# Mutating a nanobody against ribonuclease VapC

The target, ribonuclease VapC from Actinomycetes: MSYLLDTNVLSETRKRQCNAGVRRWISGIDPERLHVSVITVGELGRGVARLRQRGDQEQADMFERWLDDLIDGFGSRVLSVDSRVVRGWSAQPVSRTMPTADALIAATAAVYSLTLVTRNTADFDGVGIQLVNPFDNA

The starting nanobody binder (numbered sequentially, not by an antibody scheme): QVQLVETGGGLVQPGGSLKLSCAASGSIDSINVMGWYRQAPGKQRELVATMLFSEPRISEDSVKGRFTISRDNAKNTVYLQMNSLKPEDTAVYYCNAGLWYSRKYQYWGQGTQVTVSS

Backbone model:
Amino acid sequence: MSYLLDTNVLSETRKRQCNAGVRRWISGIDPERLHVSVITVGELGRGVARLRQRGDQEQADMFERWLDDLIDGFGSRVLSVDSRVVRGWSAQPVSRTMPTADALIAATAAVYSLTLVTRNTADFDGVGIQLVNPFDNA
Amino acid sequence: QVQLVETGGGLVQPGGSLKLSCAASGSIDSINVMGWYRQAPGKQRELVATMLFSEPRISEDSVKGRFTISRDNAKNTVYLQMNSLKPEDTAVYYCNAGLWYSRKYQYWGQGTQVTVSS
Repeated sequence: MSYLLDTNVLSETRKRQCNAGVRRWISGIDPERLHVSVITVGELGRGVARLRQRGDQEQADMFERWLDDLIDGFGSRVLSVDSRVVRGWSAQPVSRTMPTADALIAATAAVYSLTLVTRNTADFDGVGIQLVNPFDNA
Repeated sequence: QVQLVETGGGLVQPGGSLKLSCAASGSIDSINVMGWYRQAPGKQRELVATMLFSEPRISEDSVKGRFTISRDNAKNTVYLQMNSLKPEDTAVYYCNAGLWYSRKYQYWGQGTQVTVSS
């Protein structure tokens, strides 16, 4: 089984006291089965930009190095938004009011047959993808 | 670039104890896996223990209950406490560090010899 990690899960791994459920879940997974969306990379990059705007330059530099390592380390497991993903997004129910970034992440999971790993499973209810919340590791 | 420096090896009698240390330095911002491997003469290197973030795990059944891995985050150092040592624990012990999401970022120390002998 292969997985798509969202921003909240990746951000959690940056903490010195990472959530115990997240740590246990990651420890049981082959890294080659883990993927990230370019949308998630973009969201993390916005986090770097916000730190720089606040004048937190040392933290921003550390976060940027971490993000650069993540991009390089995931390599081909960083998934693009291509025409297949966009078509998957456009096929989602039009009555659903989901932020475009989340809809593209869900479409990526659907197109690549990935389980979306997220803290906010309720945000993706009804999209028809498999979900895991590692924070609740019950 | 990450450098790993092991210390604490040596000669010890059966039943004795040693504490190995591995200090990480350099570009360590993304390092969240550290661990210990060992290699006995003529054998393959085997995983002994890992520290994933702050989650310790003893991987080798023959050392469970005798070995403990711990971490000092302030010093970016992991320790392997080895108790009730046996002659079969004799090996070069290697520190390893990397990233939980990639096999490409694996760093190794030079190793420290542990010899358990009368």

All structures, and all verdicts on whether binding rose, fell or held, were computed rather than measured.

## 1. Tyrosine 105 to lysine

The starting design was the first template. Its Tyr105, in CDR3, hydrogen-bonded to the target's Asp72 and lay against Asp72 and Gly73. The mutation probably left predicted binding just as tight. Lysine formed a salt bridge with Asp72, which may have offset the lost ring packing. The template was kept.

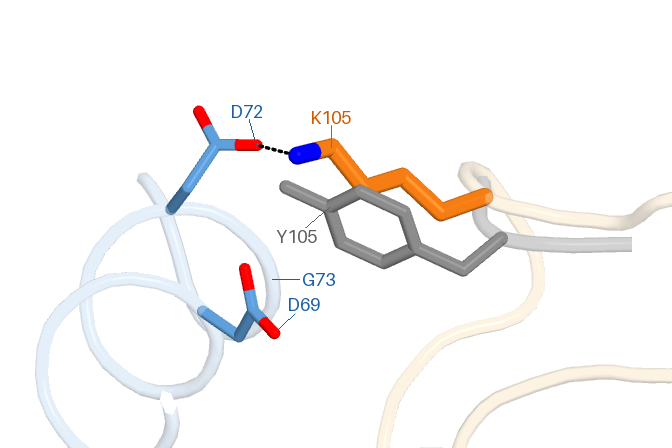
Tyrosine 105 to lysine, with the old side chain gray, the new one orange and the target's Asp69, Asp72 and Gly73 blue. These views use one predicted model apiece and draw its polar contacts as dashes; the text follows the consensus of the predictions, so the two can differ.

## 2. Aspartate 29 to proline

Asp29, in the binder's CDR1, formed a salt bridge with the target's Arg65. The computed effect on binding was essentially null, and the template stayed. Proline rested against Arg65 instead, suggesting that the charge pair was dispensable.

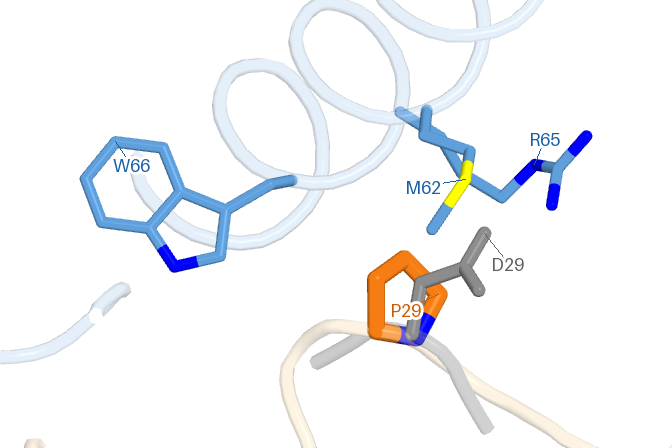
Aspartate 29 to proline, near the target's Met62, Arg65 and Trp66.

## 3. Tryptophan 100 to leucine, tyrosine 105 to asparagine

The binder's Trp100, in CDR3, nestled among the target's Leu5, Leu10, Thr13, Ile26 and Leu34, while Tyr105 touched Asp72 and Gly73. Introduced into the template, the pair produced a large predicted loss in binding and was dropped. The mutant could not be placed reliably on the target. Leucine may have underfilled that hydrophobic pocket, but neither mutation was tested alone.

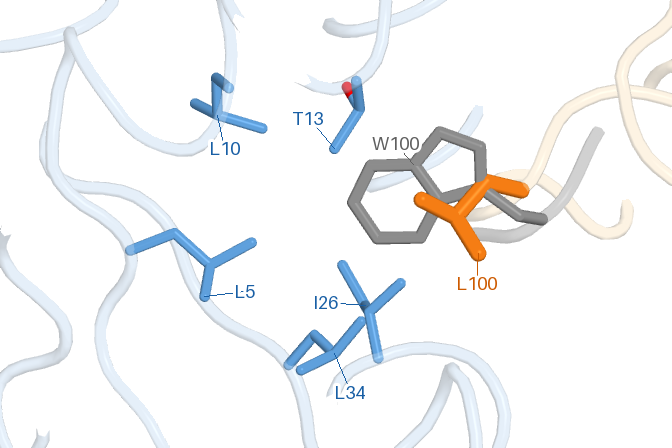
Tryptophan 100 to leucine, with the target's Leu5, Leu10, Thr13, Ile26 and Leu34.

## 4. Tryptophan 100 to phenylalanine

This mutation put a smaller aromatic ring in place of the binder's pocket-filling Trp100. Afterward, expected affinity was on a par with the template, which was retained. Phenylalanine reached the target's Thr13, Ile26 and Leu34 but not Leu5 or Leu10. Apparently an aromatic ring sufficed without tryptophan's full reach.

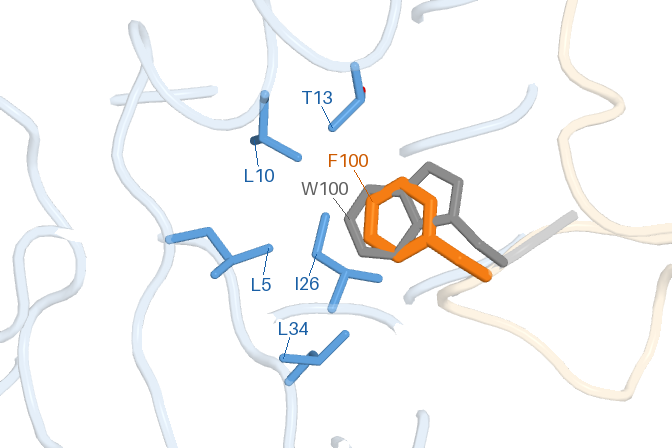
Tryptophan 100 to phenylalanine, among the target's Leu5, Leu10, Thr13, Ile26 and Leu34.

## 5. Tyrosine 101 to lysine

Tyr101, in the binder's CDR3, lay along the target's helical Asp69, Leu70, Gly73 and Phe74. It hydrogen-bonded to the Leu70 backbone, and its own backbone bonded to Arg77. Predicted binding was sharply reduced, and the template stood. No dependable complex emerged. A flexible, charged chain presumably could not replace a ring that combined broad packing with hydrogen bonding.

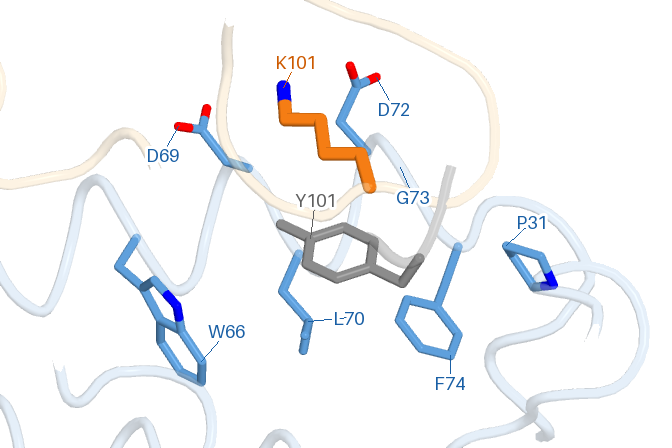
Tyrosine 101 to lysine, with target residues including Asp69, Leu70, Gly73 and Phe74.

## 6. Serine 30 to asparagine, phenylalanine 53 to leucine

The binder's Ser30, in CDR1, touched and hydrogen-bonded to the target's Asp69. Phe53, in CDR2, leaned on the target's Thr13, Arg23 and Ile26. The mutant was predicted to bind more tightly and became the template.

Asn30 kept the hydrogen bond, while Leu53 kept the packing and added a bond from its backbone to Arg23. The binder's Glu55 and Arg103 also gained contact with the target's Arg24 and Pro31, respectively. Leucine may have let CDR2 settle better, although the credit could not be divided between the mutations.

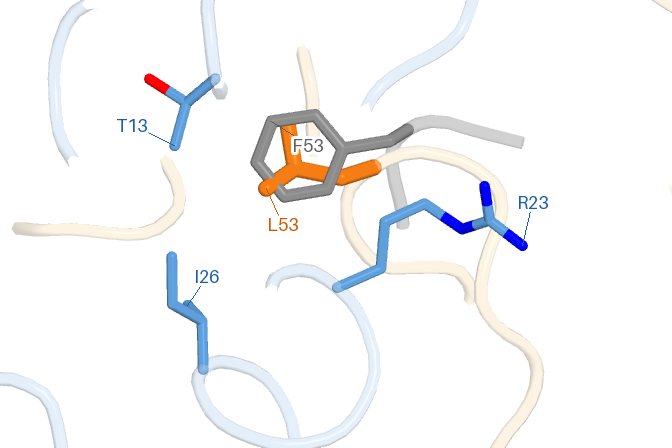
Phenylalanine 53 to leucine, beside the target's Thr13, Arg23 and Ile26.

## 7. Serine 102 to threonine

Ser102, in the binder's CDR3, sat against the target's Gly73 and hydrogen-bonded to its backbone. The computed effect was favorable, and this mutant became the template. Threonine made the same contacts, so they did not explain the gain. Its branched side chain may have steadied the loop while preserving the hydroxyl.

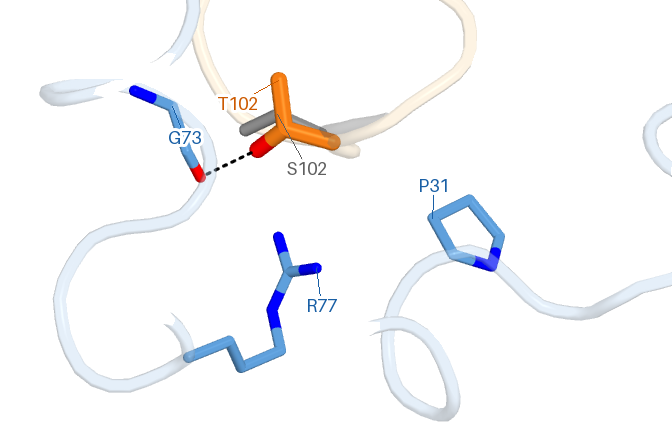
Serine 102 to threonine, near the target's Pro31, Gly73 and Arg77.

## 8. Glutamate 55 to isoleucine

The binder's Glu55, in CDR2, lay against the target's Arg23 and Arg24 and formed a salt bridge with Arg23. In the template, isoleucine produced a predicted loss in binding and was not kept.

It touched Arg23 and Ser27 but could not pair with a charge. The binder's Asn30 gained contact with the target's Trp66, while Leu52 lost Ile26, Leu53 lost Thr13, and Lys104 lost its bond to the Asp72 backbone. The acid probably helped position the binder against these arginines.

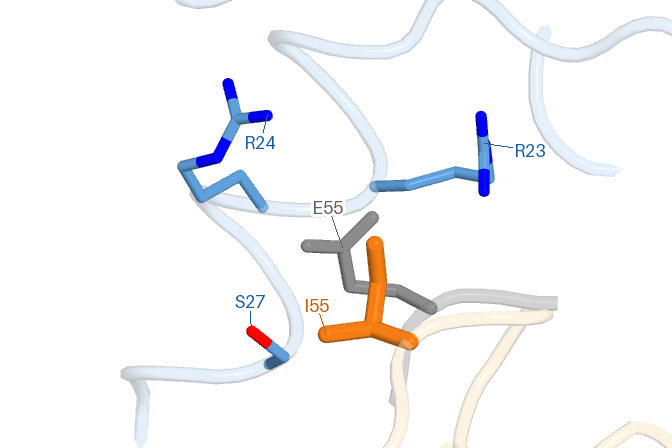
Glutamate 55 to isoleucine, with the target's Arg23, Arg24 and Ser27.

## 9. Leucine 53 to histidine

In this template, the binder's Leu53 touched the target's Thr13 and Arg23, with a backbone hydrogen bond to the latter. After the mutation, expected affinity fell far below that of the template, which was retained.

Histidine kept only the packing on Arg23, and the binder's Tyr101 slipped off the target's Gly73. Since the larger phenylalanine had been accommodated here, polarity seemed a likelier problem than size.

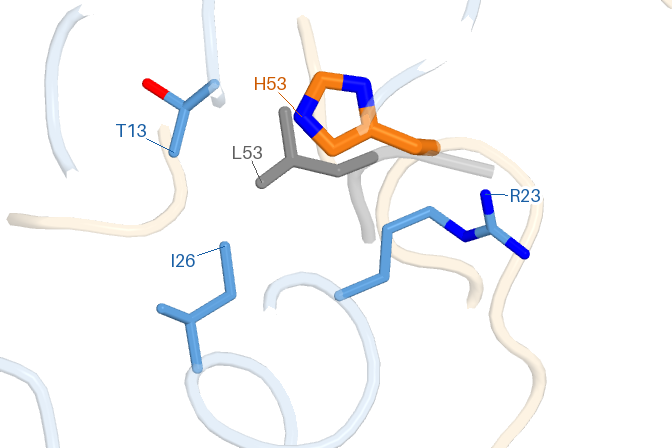
Leucine 53 to histidine, beside the target's Thr13, Arg23 and Ile26.

## 10. Tyrosine 101 to arginine, threonine 102 to valine

Along with its packing, the binder's Tyr101 now hydrogen-bonded to the backbones of both Asp69 and Leu70 on the target, while Thr102 bonded to that of Gly73. Modelled binding was greatly weakened, and the pair was discarded.

The mutant's placement was uncertain. Arginine put a charge where lysine had fared badly, and valine removed a bonding hydroxyl, so either could have contributed.

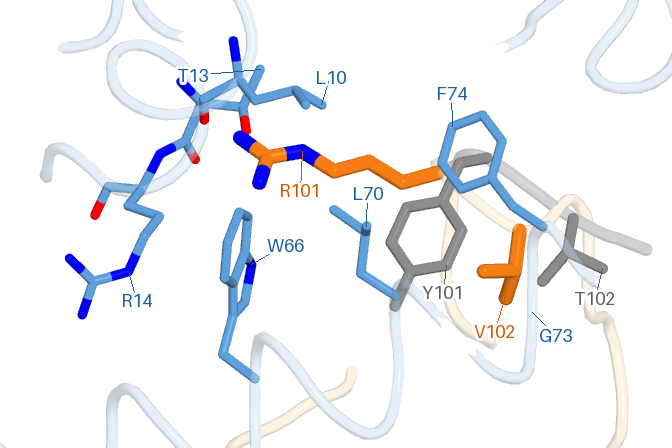
Tyrosine 101 to arginine and threonine 102 to valine, laid onto the earlier design's pose near the target's Trp66, Leu70, Gly73 and Phe74.

## 11. Tryptophan 100 to arginine, tyrosine 101 to aspartate

The binder's Trp100 filled the target's pocket around Leu10 and Ile26, and Tyr101 covered the helix around Leu70. The mutations left the binder predicted to hold on far less tightly, so the template was unchanged.

No trustworthy arrangement was found. Burying charges against nonpolar surface costs them their bound water, a plausible explanation, though the two effects were not separated.

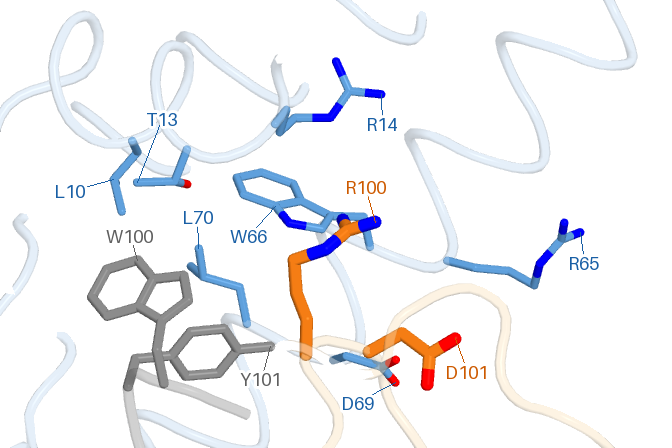
Tryptophan 100 to arginine and tyrosine 101 to aspartate, laid onto the earlier design's pose near the target's Leu10, Thr13, Trp66, Asp69 and Leu70.

## 12. Tyrosine 101 to glutamate, lysine 104 to histidine

The binder's Tyr101 packed along the target's helix from Asp69 to Phe74, and Lys104, also in CDR3, hydrogen-bonded to the Asp72 backbone. The computed effect was strongly unfavorable, and neither mutation was kept.

The complex could not be modelled with confidence. Every mutant with a charge of either sign at 101 had fared this way, pointing to the loss of tyrosine, although histidine's share remained unknown.

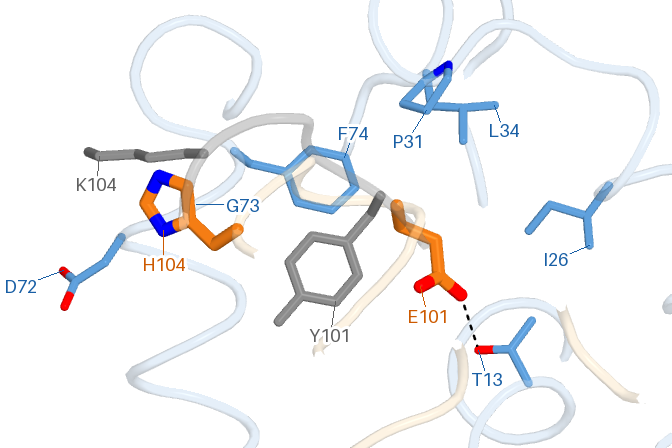
Tyrosine 101 to glutamate and lysine 104 to histidine, with target residues including Asp72, Gly73 and Phe74.

## 13. Serine 54 to glycine

Ser54, in the binder's CDR2, only grazed the target's Arg23. Placed in the template, glycine produced a predicted gain in binding and was carried forward. It too merely brushed Arg23, so contacts offered no explanation. Glycine's backbone freedom may have eased the turn between Leu53 and Glu55.

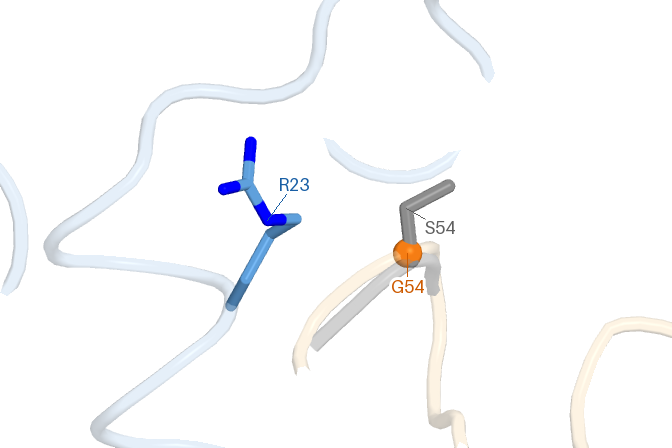
Serine 54 to glycine, next to the target's Arg23.

## 14. Leucine 52 to isoleucine

The binder's Leu52, in CDR2, rested on the target's Ile26 and Ser27. After the mutation, expected affinity roughly matched the template, which stayed in place. Isoleucine held only Ser27, but the binder's Leu53 picked up Ile26 and Glu55 reached Ser27. The loop seemed to redistribute its packing.

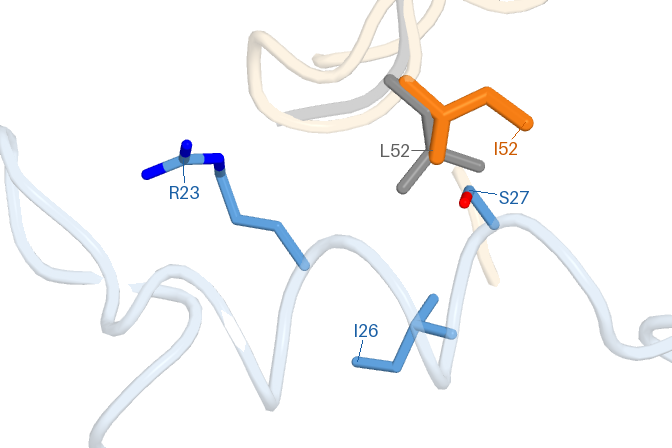
Leucine 52 to isoleucine, with the target's Arg23, Ile26 and Ser27.

## 15. Leucine 99 to valine

Leu99, in the binder's CDR3, had no lasting contact with the target. Predicted binding appeared unchanged, and the template was kept. Valine made no steady contact either. The binder's Trp100 gained the target's Phe74, while Tyr101 lost its bond to the Leu70 backbone and Tyr105 its packing on Asp72, shifts that may have balanced out.

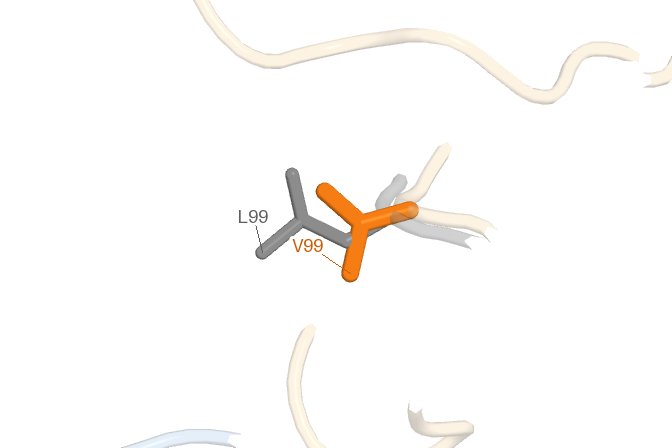
Leucine 99 to valine, with no target residue close enough to be drawn.

## What the target wants from a binder

The best design was mutant 13, combining serine 30 to asparagine, phenylalanine 53 to leucine, serine 54 to glycine and serine 102 to threonine. It had a confidently modelled interface and was predicted to bind far better than the starting nanobody.

Its sequence: QVQLVETGGGLVQPGGSLKLSCAASGSIDNINVMGWYRQAPGKQRELVATMLLGEPRISEDSVKGRFTISRDNAKNTVYLQMNSLKPEDTAVYYCNAGLWYTRKYQYWGQGTQVTVSS

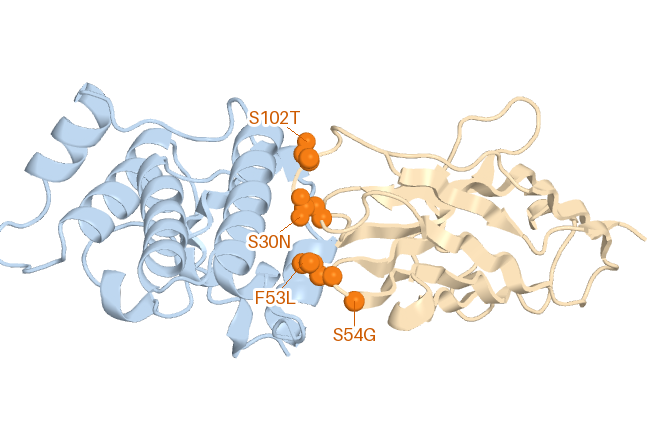
The final complex, with the target pale blue, the binder pale orange and side chains that differ from the start as orange spheres.

The predictions favored an aromatic core in CDR3: tryptophan or phenylalanine at binder position 100 for the target's hydrophobic pocket, and tyrosine at 101 against the helix bearing Leu70. Threonine was preferred to serine at 102, beside the target's Gly73.

In CDR2, they favored leucine at 53, glycine at 54, and glutamate at 55 facing the target's Arg23 and Arg24. Position 52 accepted leucine or isoleucine. Asparagine at 30 hydrogen-bonded to the target's Asp69, though its benefit was never separated from that of Leu53. Binder positions 29, 99 and 105 each tolerated a substitution.

The predictions argued against charge at 101, a polar ring at 53 and trading the acid at 55 for a hydrophobic side chain. Nonaromatic residues at 100 also looked risky, though they were tried only alongside other mutations.